Mutating a minibinder against a Micromonospora anti-sigma factor antagonist

The target was an anti-sigma factor antagonist from Micromonospora: MGQHSDRFHVEITVGDQVVDVRAVGEIDIATVGSFRAALWAAPARPLLRLDLSGVRVLSAAAVRTLIAAHLRVRARGGELVLVDPDPVVARVLRAAGLHRVLPVRQSATVATAGVTELVPA

The starting design was a 67-residue minibinder: SREERAFRNLLRRADYVFRYAAKKPTPKGKKKKAEIRRLFEKIGANADDLDKVEKLLKEAEALVKKL

Structure prediction before any mutation:
């Protein structure tokens, strides 16, 4: 059952400058291996955007994986950015102190700052 | 918690060393920056083992302080 389990799956889109990784579901001790595998499979690019908008649970094991991923991405010359965590997940990131060392962004996963809101109404 | 502070500290230290190593090397620091780059490659290869990352990071920090 690769990365398409009922509890958790990952979607990866590889661009020239950005790798977009979208995590969906619960990231806990049972699923963190799949999460890690997806992050490690992402090719090196200047930016790895991790979309957390579909993540309902972010466990301590997942936080540890994010730390390792950050170090790996930086070692390969890139940057890891976390995108659109819901309030519960954002609270976990803040409690772990990650918001102070990893960029956490809101809005679309597209590389067009501010453009996603062209027609807000 | 103590684990939270440890994670935050490790990340902050790694970012400091990486930013320093990413700067354009001067002739005086070129060899040491290459060594720091190699240590970061090992950190990336062993990113799952935070104890080993800590050890490698301490080595890199020592080199940065000598630059």

All structures and binding outcomes here were predicted by computer, and none was measured in an experiment.

The first variant was F7Y/G44Q. In the binder's first helix, F7 rested against target R64 and I67, while G44 in the second helix grazed target R72 and A75. Predicted affinity was far lower than for the starting design, which remained the running best. No reliable bound structure emerged, so contacts could not show whether the added hydroxyl or the added glutamine side chain was responsible.

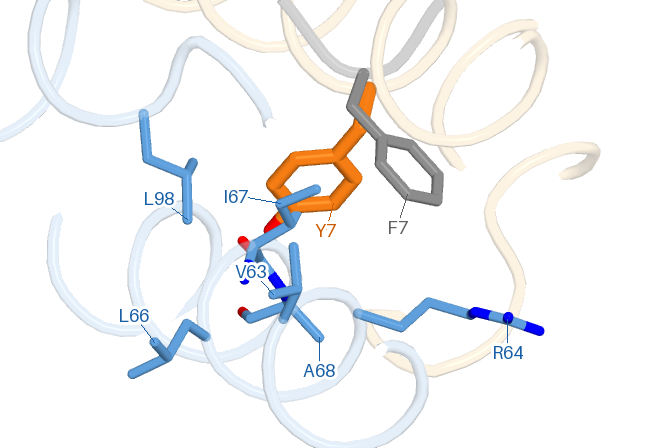
F7Y beside target R64 and I67, with the old side chain in gray, the new one in orange and target residues in blue. The close-ups each come from a single predicted structure, whose polar contacts are dashed; some don't hold up in repeat predictions, and the text doesn't count them.

E4K/L11Y reversed the charge of E4, which touched target A96, and enlarged L11, which sat among target I67, H70, L71 and V101. This variant underperformed in silico. Its placement on the target was uncertain, but tyrosine may have been too bulky for the largely nonpolar patch that held leucine.

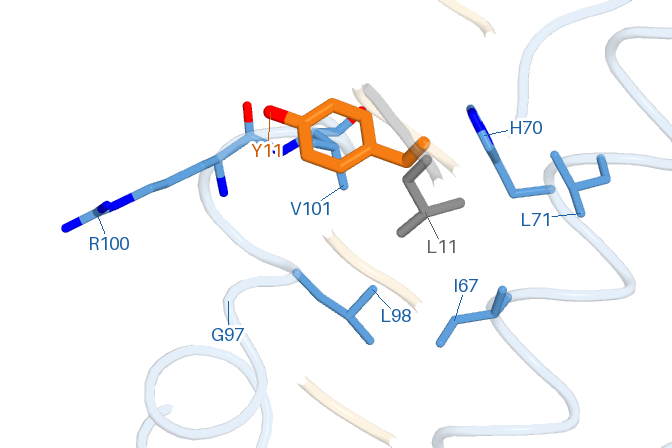
L11Y with target I67, H70, L71 and V101.

In R12W/D48S, the first-helix arginine had no consistent partner, whereas D48, in a binder loop, lay against target R36 and formed a salt bridge with it. The pair was predicted to weaken binding. The new contacts could not be assigned, although a neutral serine cannot keep a salt bridge, which suggested one cause.

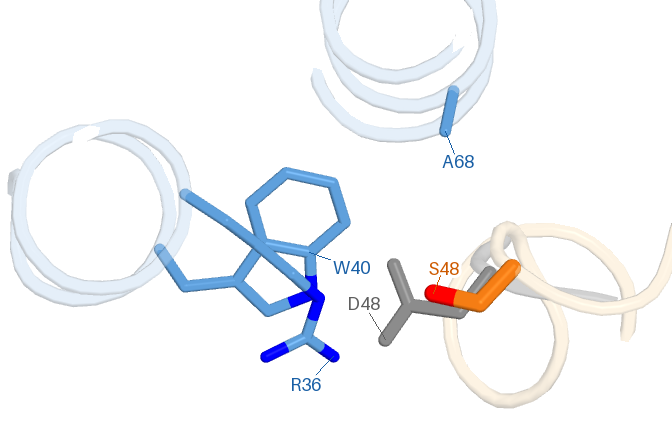
D48S near target R36, W40 and A68.

R12N/A47S changed the same arginine along with loop residue A47, which leaned on target A68. Predicted affinity was about the same, and neither mutation was kept. N12 brushed target V101, and S47 contacted target A68 and L71 while hydrogen bonding to the A68 backbone. Binder D48 lost its packing against target R36, so small gains and losses may have cancelled.

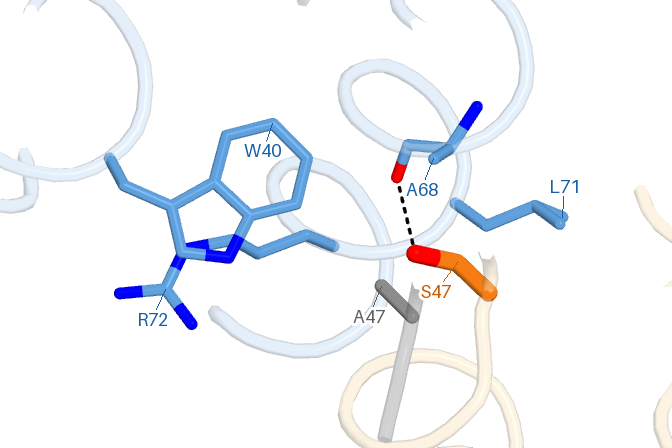
A47S with target A68, L71 and R72.

F18W/I43F enlarged two hydrophobic residues. F18, in the first helix, covered target R74, A75 and G77, and I43, in the second, just reached target L71. The mutations were predicted to impair binding. Crowding by the bigger rings was a possibility, but there was no dependable model of the complex to check it against.

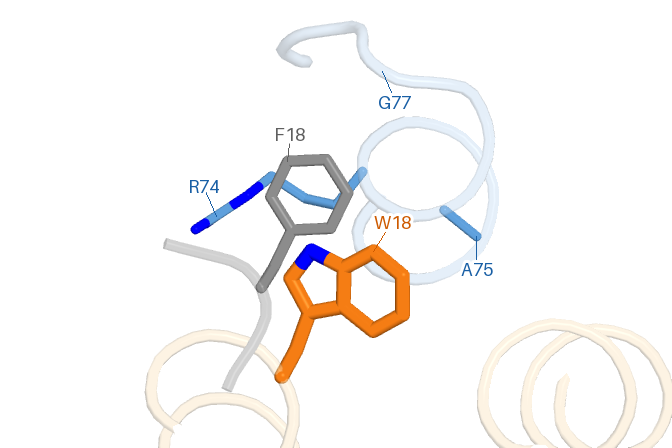
F18W next to target R74, A75 and G77.

D15T/D48Q removed two acids: first-helix D15, which hydrogen bonded to target H70 and paired with target R74, and D48, the partner of target R36. Predicted affinity was lower. The binding mode was unresolved, though giving up salt bridges to an arginine-rich surface would plausibly carry a cost.

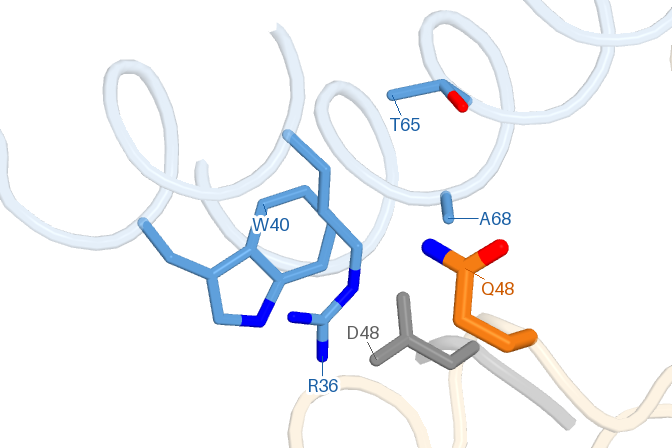
D48Q with target R36, W40, T65 and A68.

E4K/L11F put lysine at the position touching target A96 and phenylalanine in place of the leucine among target I67, H70, L71 and V101. It was predicted to weaken binding and gave no trustworthy pose. Since phenylalanine lacks a hydroxyl, that group alone was unlikely to explain E4K/L11Y. Ring size and the shared E4K both remained suspects.

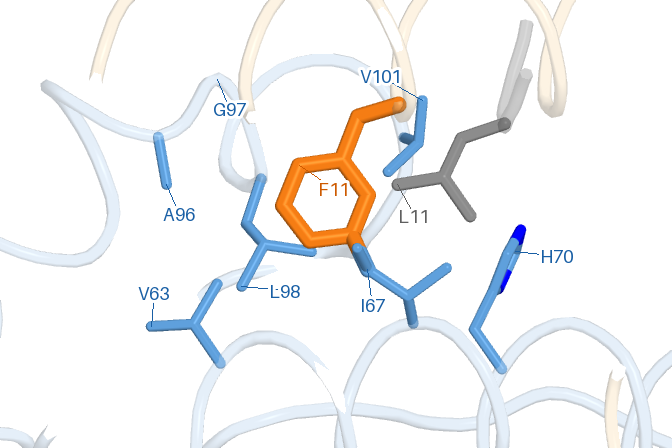
L11F among target I67, H70, L98 and V101.

A47G/D48F altered the neighboring loop residues that met target A68 and R36, respectively. The variant underperformed the running best in silico, with no clear docking arrangement. Glycine may have loosened the loop, and phenylalanine offered no negative charge to the target arginine.

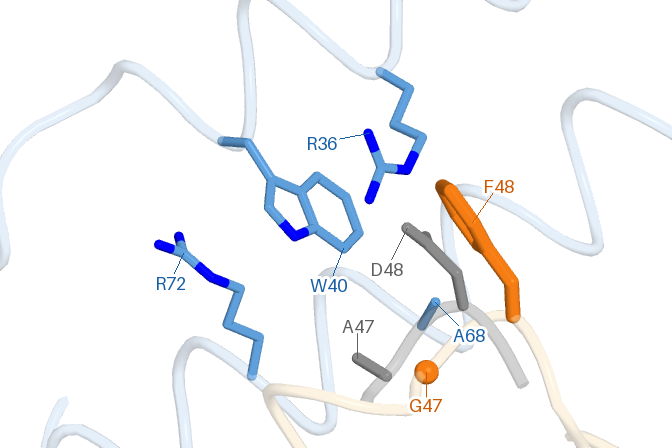
A47G and D48F near target R36, W40 and A68.

L11M/V53I made two conservative swaps, at the leucine facing target I67, H70, L71 and V101 and at a third-helix valine in faint contact with target L71. Predicted affinity came out lower. The modelled complex was too uncertain to explain why. Flexible methionine might have fitted less snugly, or isoleucine might have disturbed the binder's own packing.

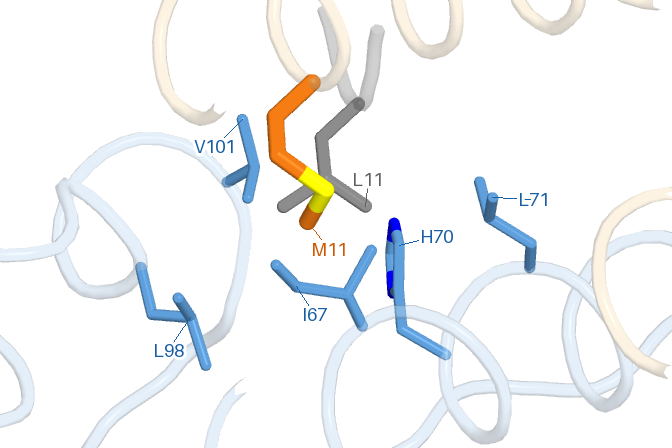
L11M with target I67, H70, L71 and V101.

F7L/F18E replaced two first-helix rings, one against target R64 and I67 and the other over target R74, A75 and G77. Together the mutations were predicted to impair binding. No convincing interface was obtained, but the loss of nonpolar surface may have outweighed any attraction between the glutamate and target R74.

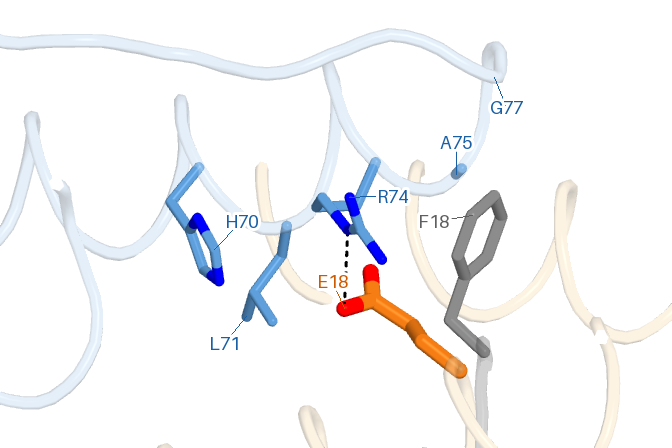
F18E beside target R74, A75 and G77.

I43Q/D48Q substituted glutamine for both the isoleucine skimming target L71 and the aspartate paired with target R36. This variant underperformed by a wide margin in silico and could not be placed reliably. Beyond the missing salt bridge, a polar residue at binder position 43 may have upset hydrophobic packing.

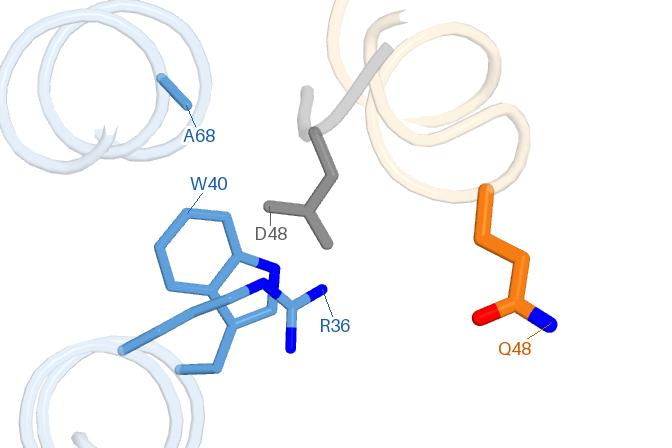
D48Q facing target R36, W40 and A68.

R8K/D48Q combined the same loop mutation with a change to first-helix R8, which sat close to the like-charged target R100. Predicted affinity was lower, and the bound geometry was again unclear. Lysine kept the positive charge, so it probably offered little relief to offset the loss of the D48 salt bridge.

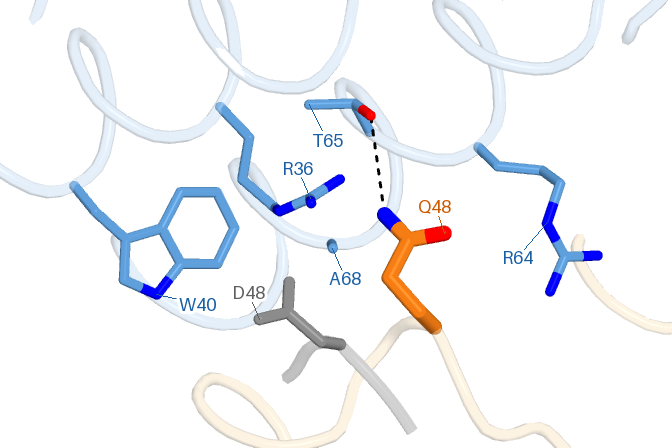
D48Q with target R36, W40, R64 and A68.

E4F/F18R added a ring at the glutamate touching target A96 and removed the ring covering target R74, A75 and G77. It was predicted to strengthen binding greatly and became the running best. F4 settled against target I67, G97 and V101, while R18 hydrogen bonded to the backbone of target R74 and touched G77. Binder F7 gained target H70 and L71, binder L11 traded target V101 for R74, and binder D48 kept its salt bridge but lost its packing on target R36. Burying a ring in a nonpolar patch was a likely benefit, although this variant did not separate the two mutations.

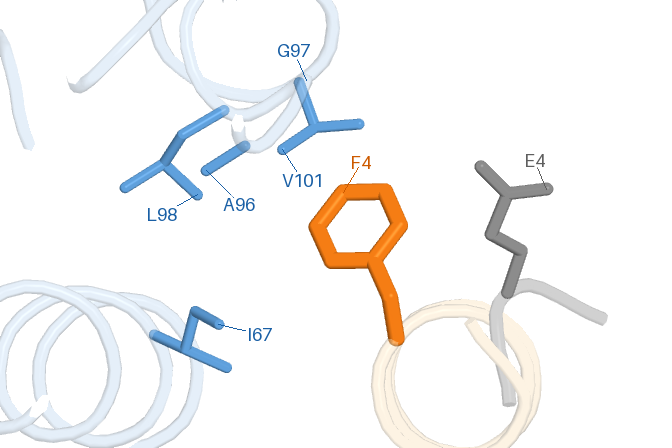
E4F with target I67, A96, G97 and V101.

On that new background, F4E/F7A changed the ring lying on target I67, G97 and V101 and the ring lying on target I67, H70 and L71. Predicted affinity was much lower. E4 only grazed target A96, and A7 hardly reached target I67. Hydrogen bonds from binder R18 to the target R74 backbone and from the binder A45 backbone to target W40 also disappeared, suggesting that the rings had helped seat the whole binder.

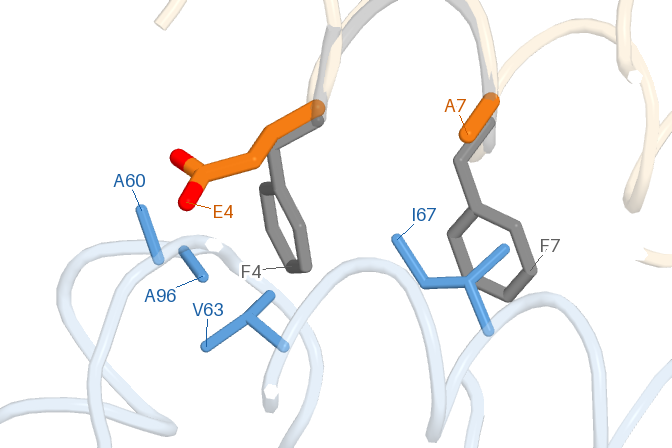
F4E and F7A near target I67 and A96.

F7Y/V64A added a hydroxyl to the ring contacting target I67, H70 and L71 and trimmed binder V64, a third-helix residue with no lasting target contact. The variant outperformed the running best in silico, and both mutations were carried forward with E4F/F18R. Y7 lay against target I67 and V101 and hydrogen bonded to target H70, while A64 stayed out of the interface. That hydrogen bond was a plausible reason, though V64A could have contributed. F7Y had also been in the first variant, so either G44Q or the different background may explain the contrast.

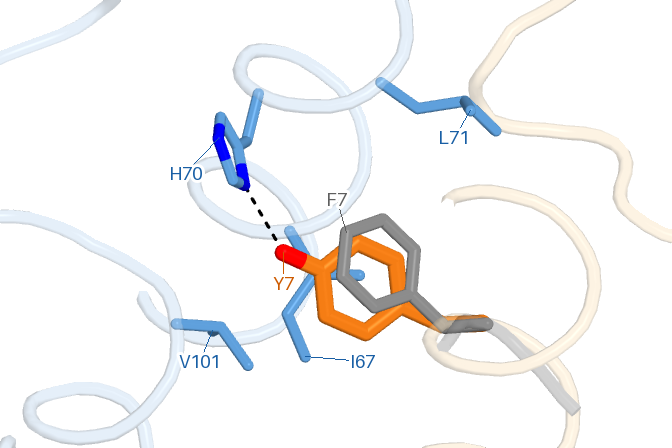
F7Y among target I67, H70, L71 and V101.

F40V/G44Y reshaped the second helix, where F40 touched target A75 and the G44 backbone hydrogen bonded to target R72. The pair was predicted to impair binding severely, and no credible complex resulted. Tyrosine may not have fitted where glycine allowed a close approach, an idea also consistent with the G44Q variant. Shrinking binder F40 may have removed useful packing too.

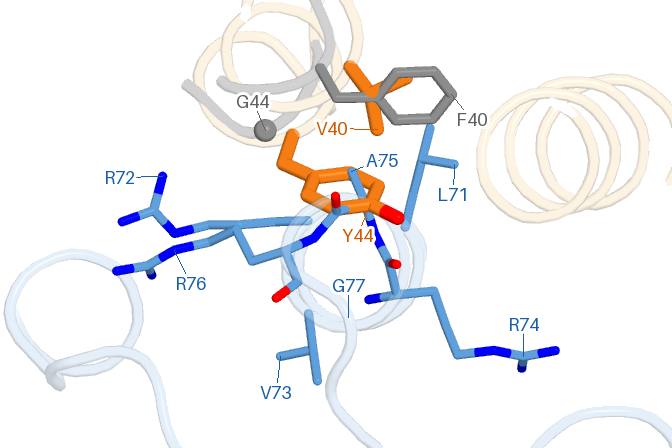
F40V and G44Y with target R72 and A75.

F4S/D48L replaced the ring on target I67, G97 and V101 and the acid paired with target R36. It underperformed heavily in silico. S4 made only glancing contact with target A96, while L48 nestled against target R36, W40 and A68. Binder Y7 exchanged target V101 for L71, and binder A45 lost its backbone hydrogen bond to target W40. The new loop packing apparently could not make up for losing both the ring and the charge.

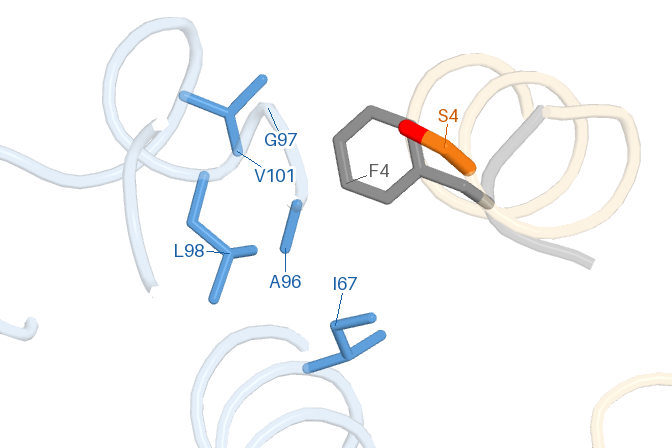
F4S beside target I67, A96, G97 and V101.

F4E/Y7I changed that same phenylalanine plus the tyrosine that touched target I67 and V101 and bonded to target H70. This combination was predicted to weaken binding. E4 contacted target G97 and formed a salt bridge with target R100, I7 kept only target I67, and the bond from binder A45 to target W40 was lost. The new ion pair seemed a poor exchange for aromatic packing and hydrogen bonds.

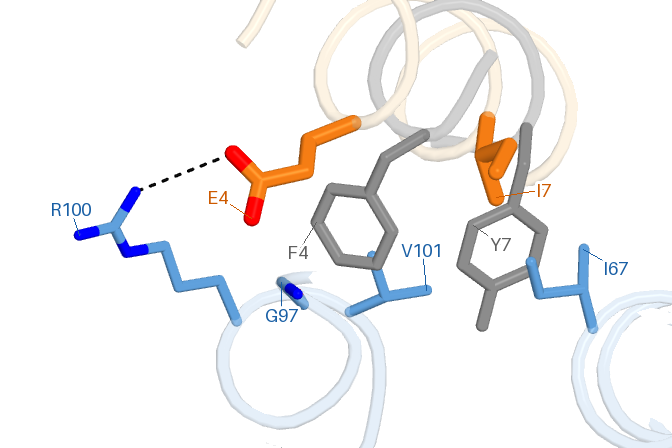
F4E and Y7I with target I67, G97, R100 and V101.

R18Y/D48F put rings at two charged positions. R18 had touched target G77 and bonded to the backbone of target R74, despite their like charges, and D48 had paired with target R36. Predicted affinity was far lower. Y18 scarcely reached target R74 and G77, although F48 spread over target R36, W40, T65 and A68. Binder L11, I43 and G44 lost their respective contacts with target R74, A75 and R72, so the rings may have shifted the binder as well as removing polar interactions.

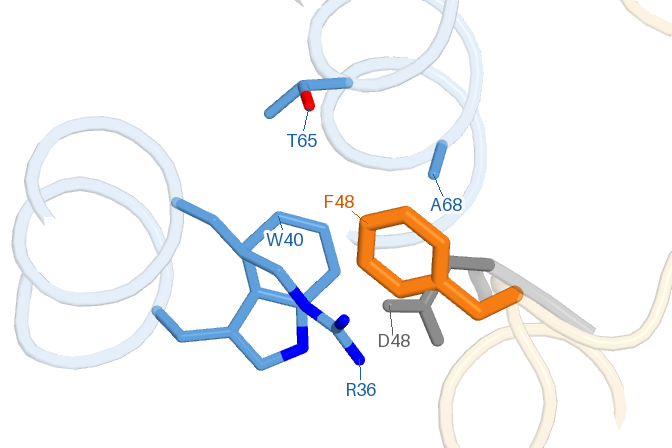
D48F with target R36, W40, T65 and A68.

The best design overall was E4F/F7Y/F18R/V64A, with a confidently modelled interface and far higher predicted affinity than the start: SREFRAYRNLLRRADYVRRYAAKKPTPKGKKKKAEIRRLFEKIGANADDLDKVEKLLKEAEALAKKL

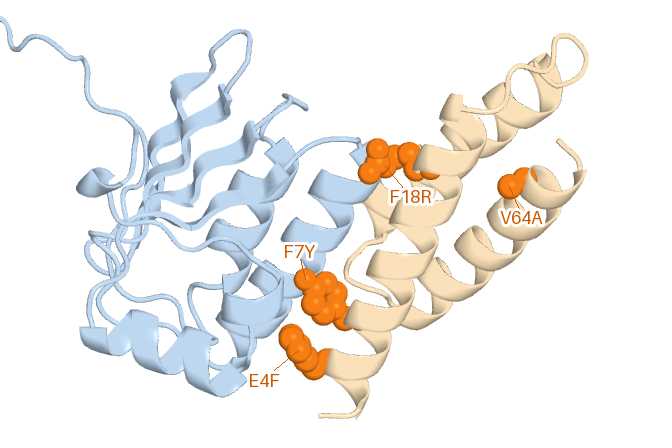
The whole final complex, with the target in pale blue, the binder in pale orange and the side chains changed by E4F/F7Y/F18R/V64A as orange spheres.

Taken together, the predictions favored a first helix that covered the target's nonpolar surface: phenylalanine at binder position 4 against target I67, G97 and V101, tyrosine at 7 to share that patch and hydrogen bond to target H70, and leucine at 11 against target H70, L71 and R74. Around this core they favored specific polar partners, with aspartates at binder positions 15 and 48 for target R74 and R36, and arginine at 18 reaching the target R74 backbone. Binder F40, I43, A47 and V53 supplied further packing along target A68 to A75, while the backbones of binder G44 and A45 bonded to target R72 and W40.

Because the mutations came in pairs, the preferences at single positions remain inferences. The predictions disfavored variants that removed the rings at binder positions 4 and 7, replaced L11, enlarged G44 or made I43 polar. They also disfavored every variant that gave up the negative charge at 48, even when the replacement touched more of the target.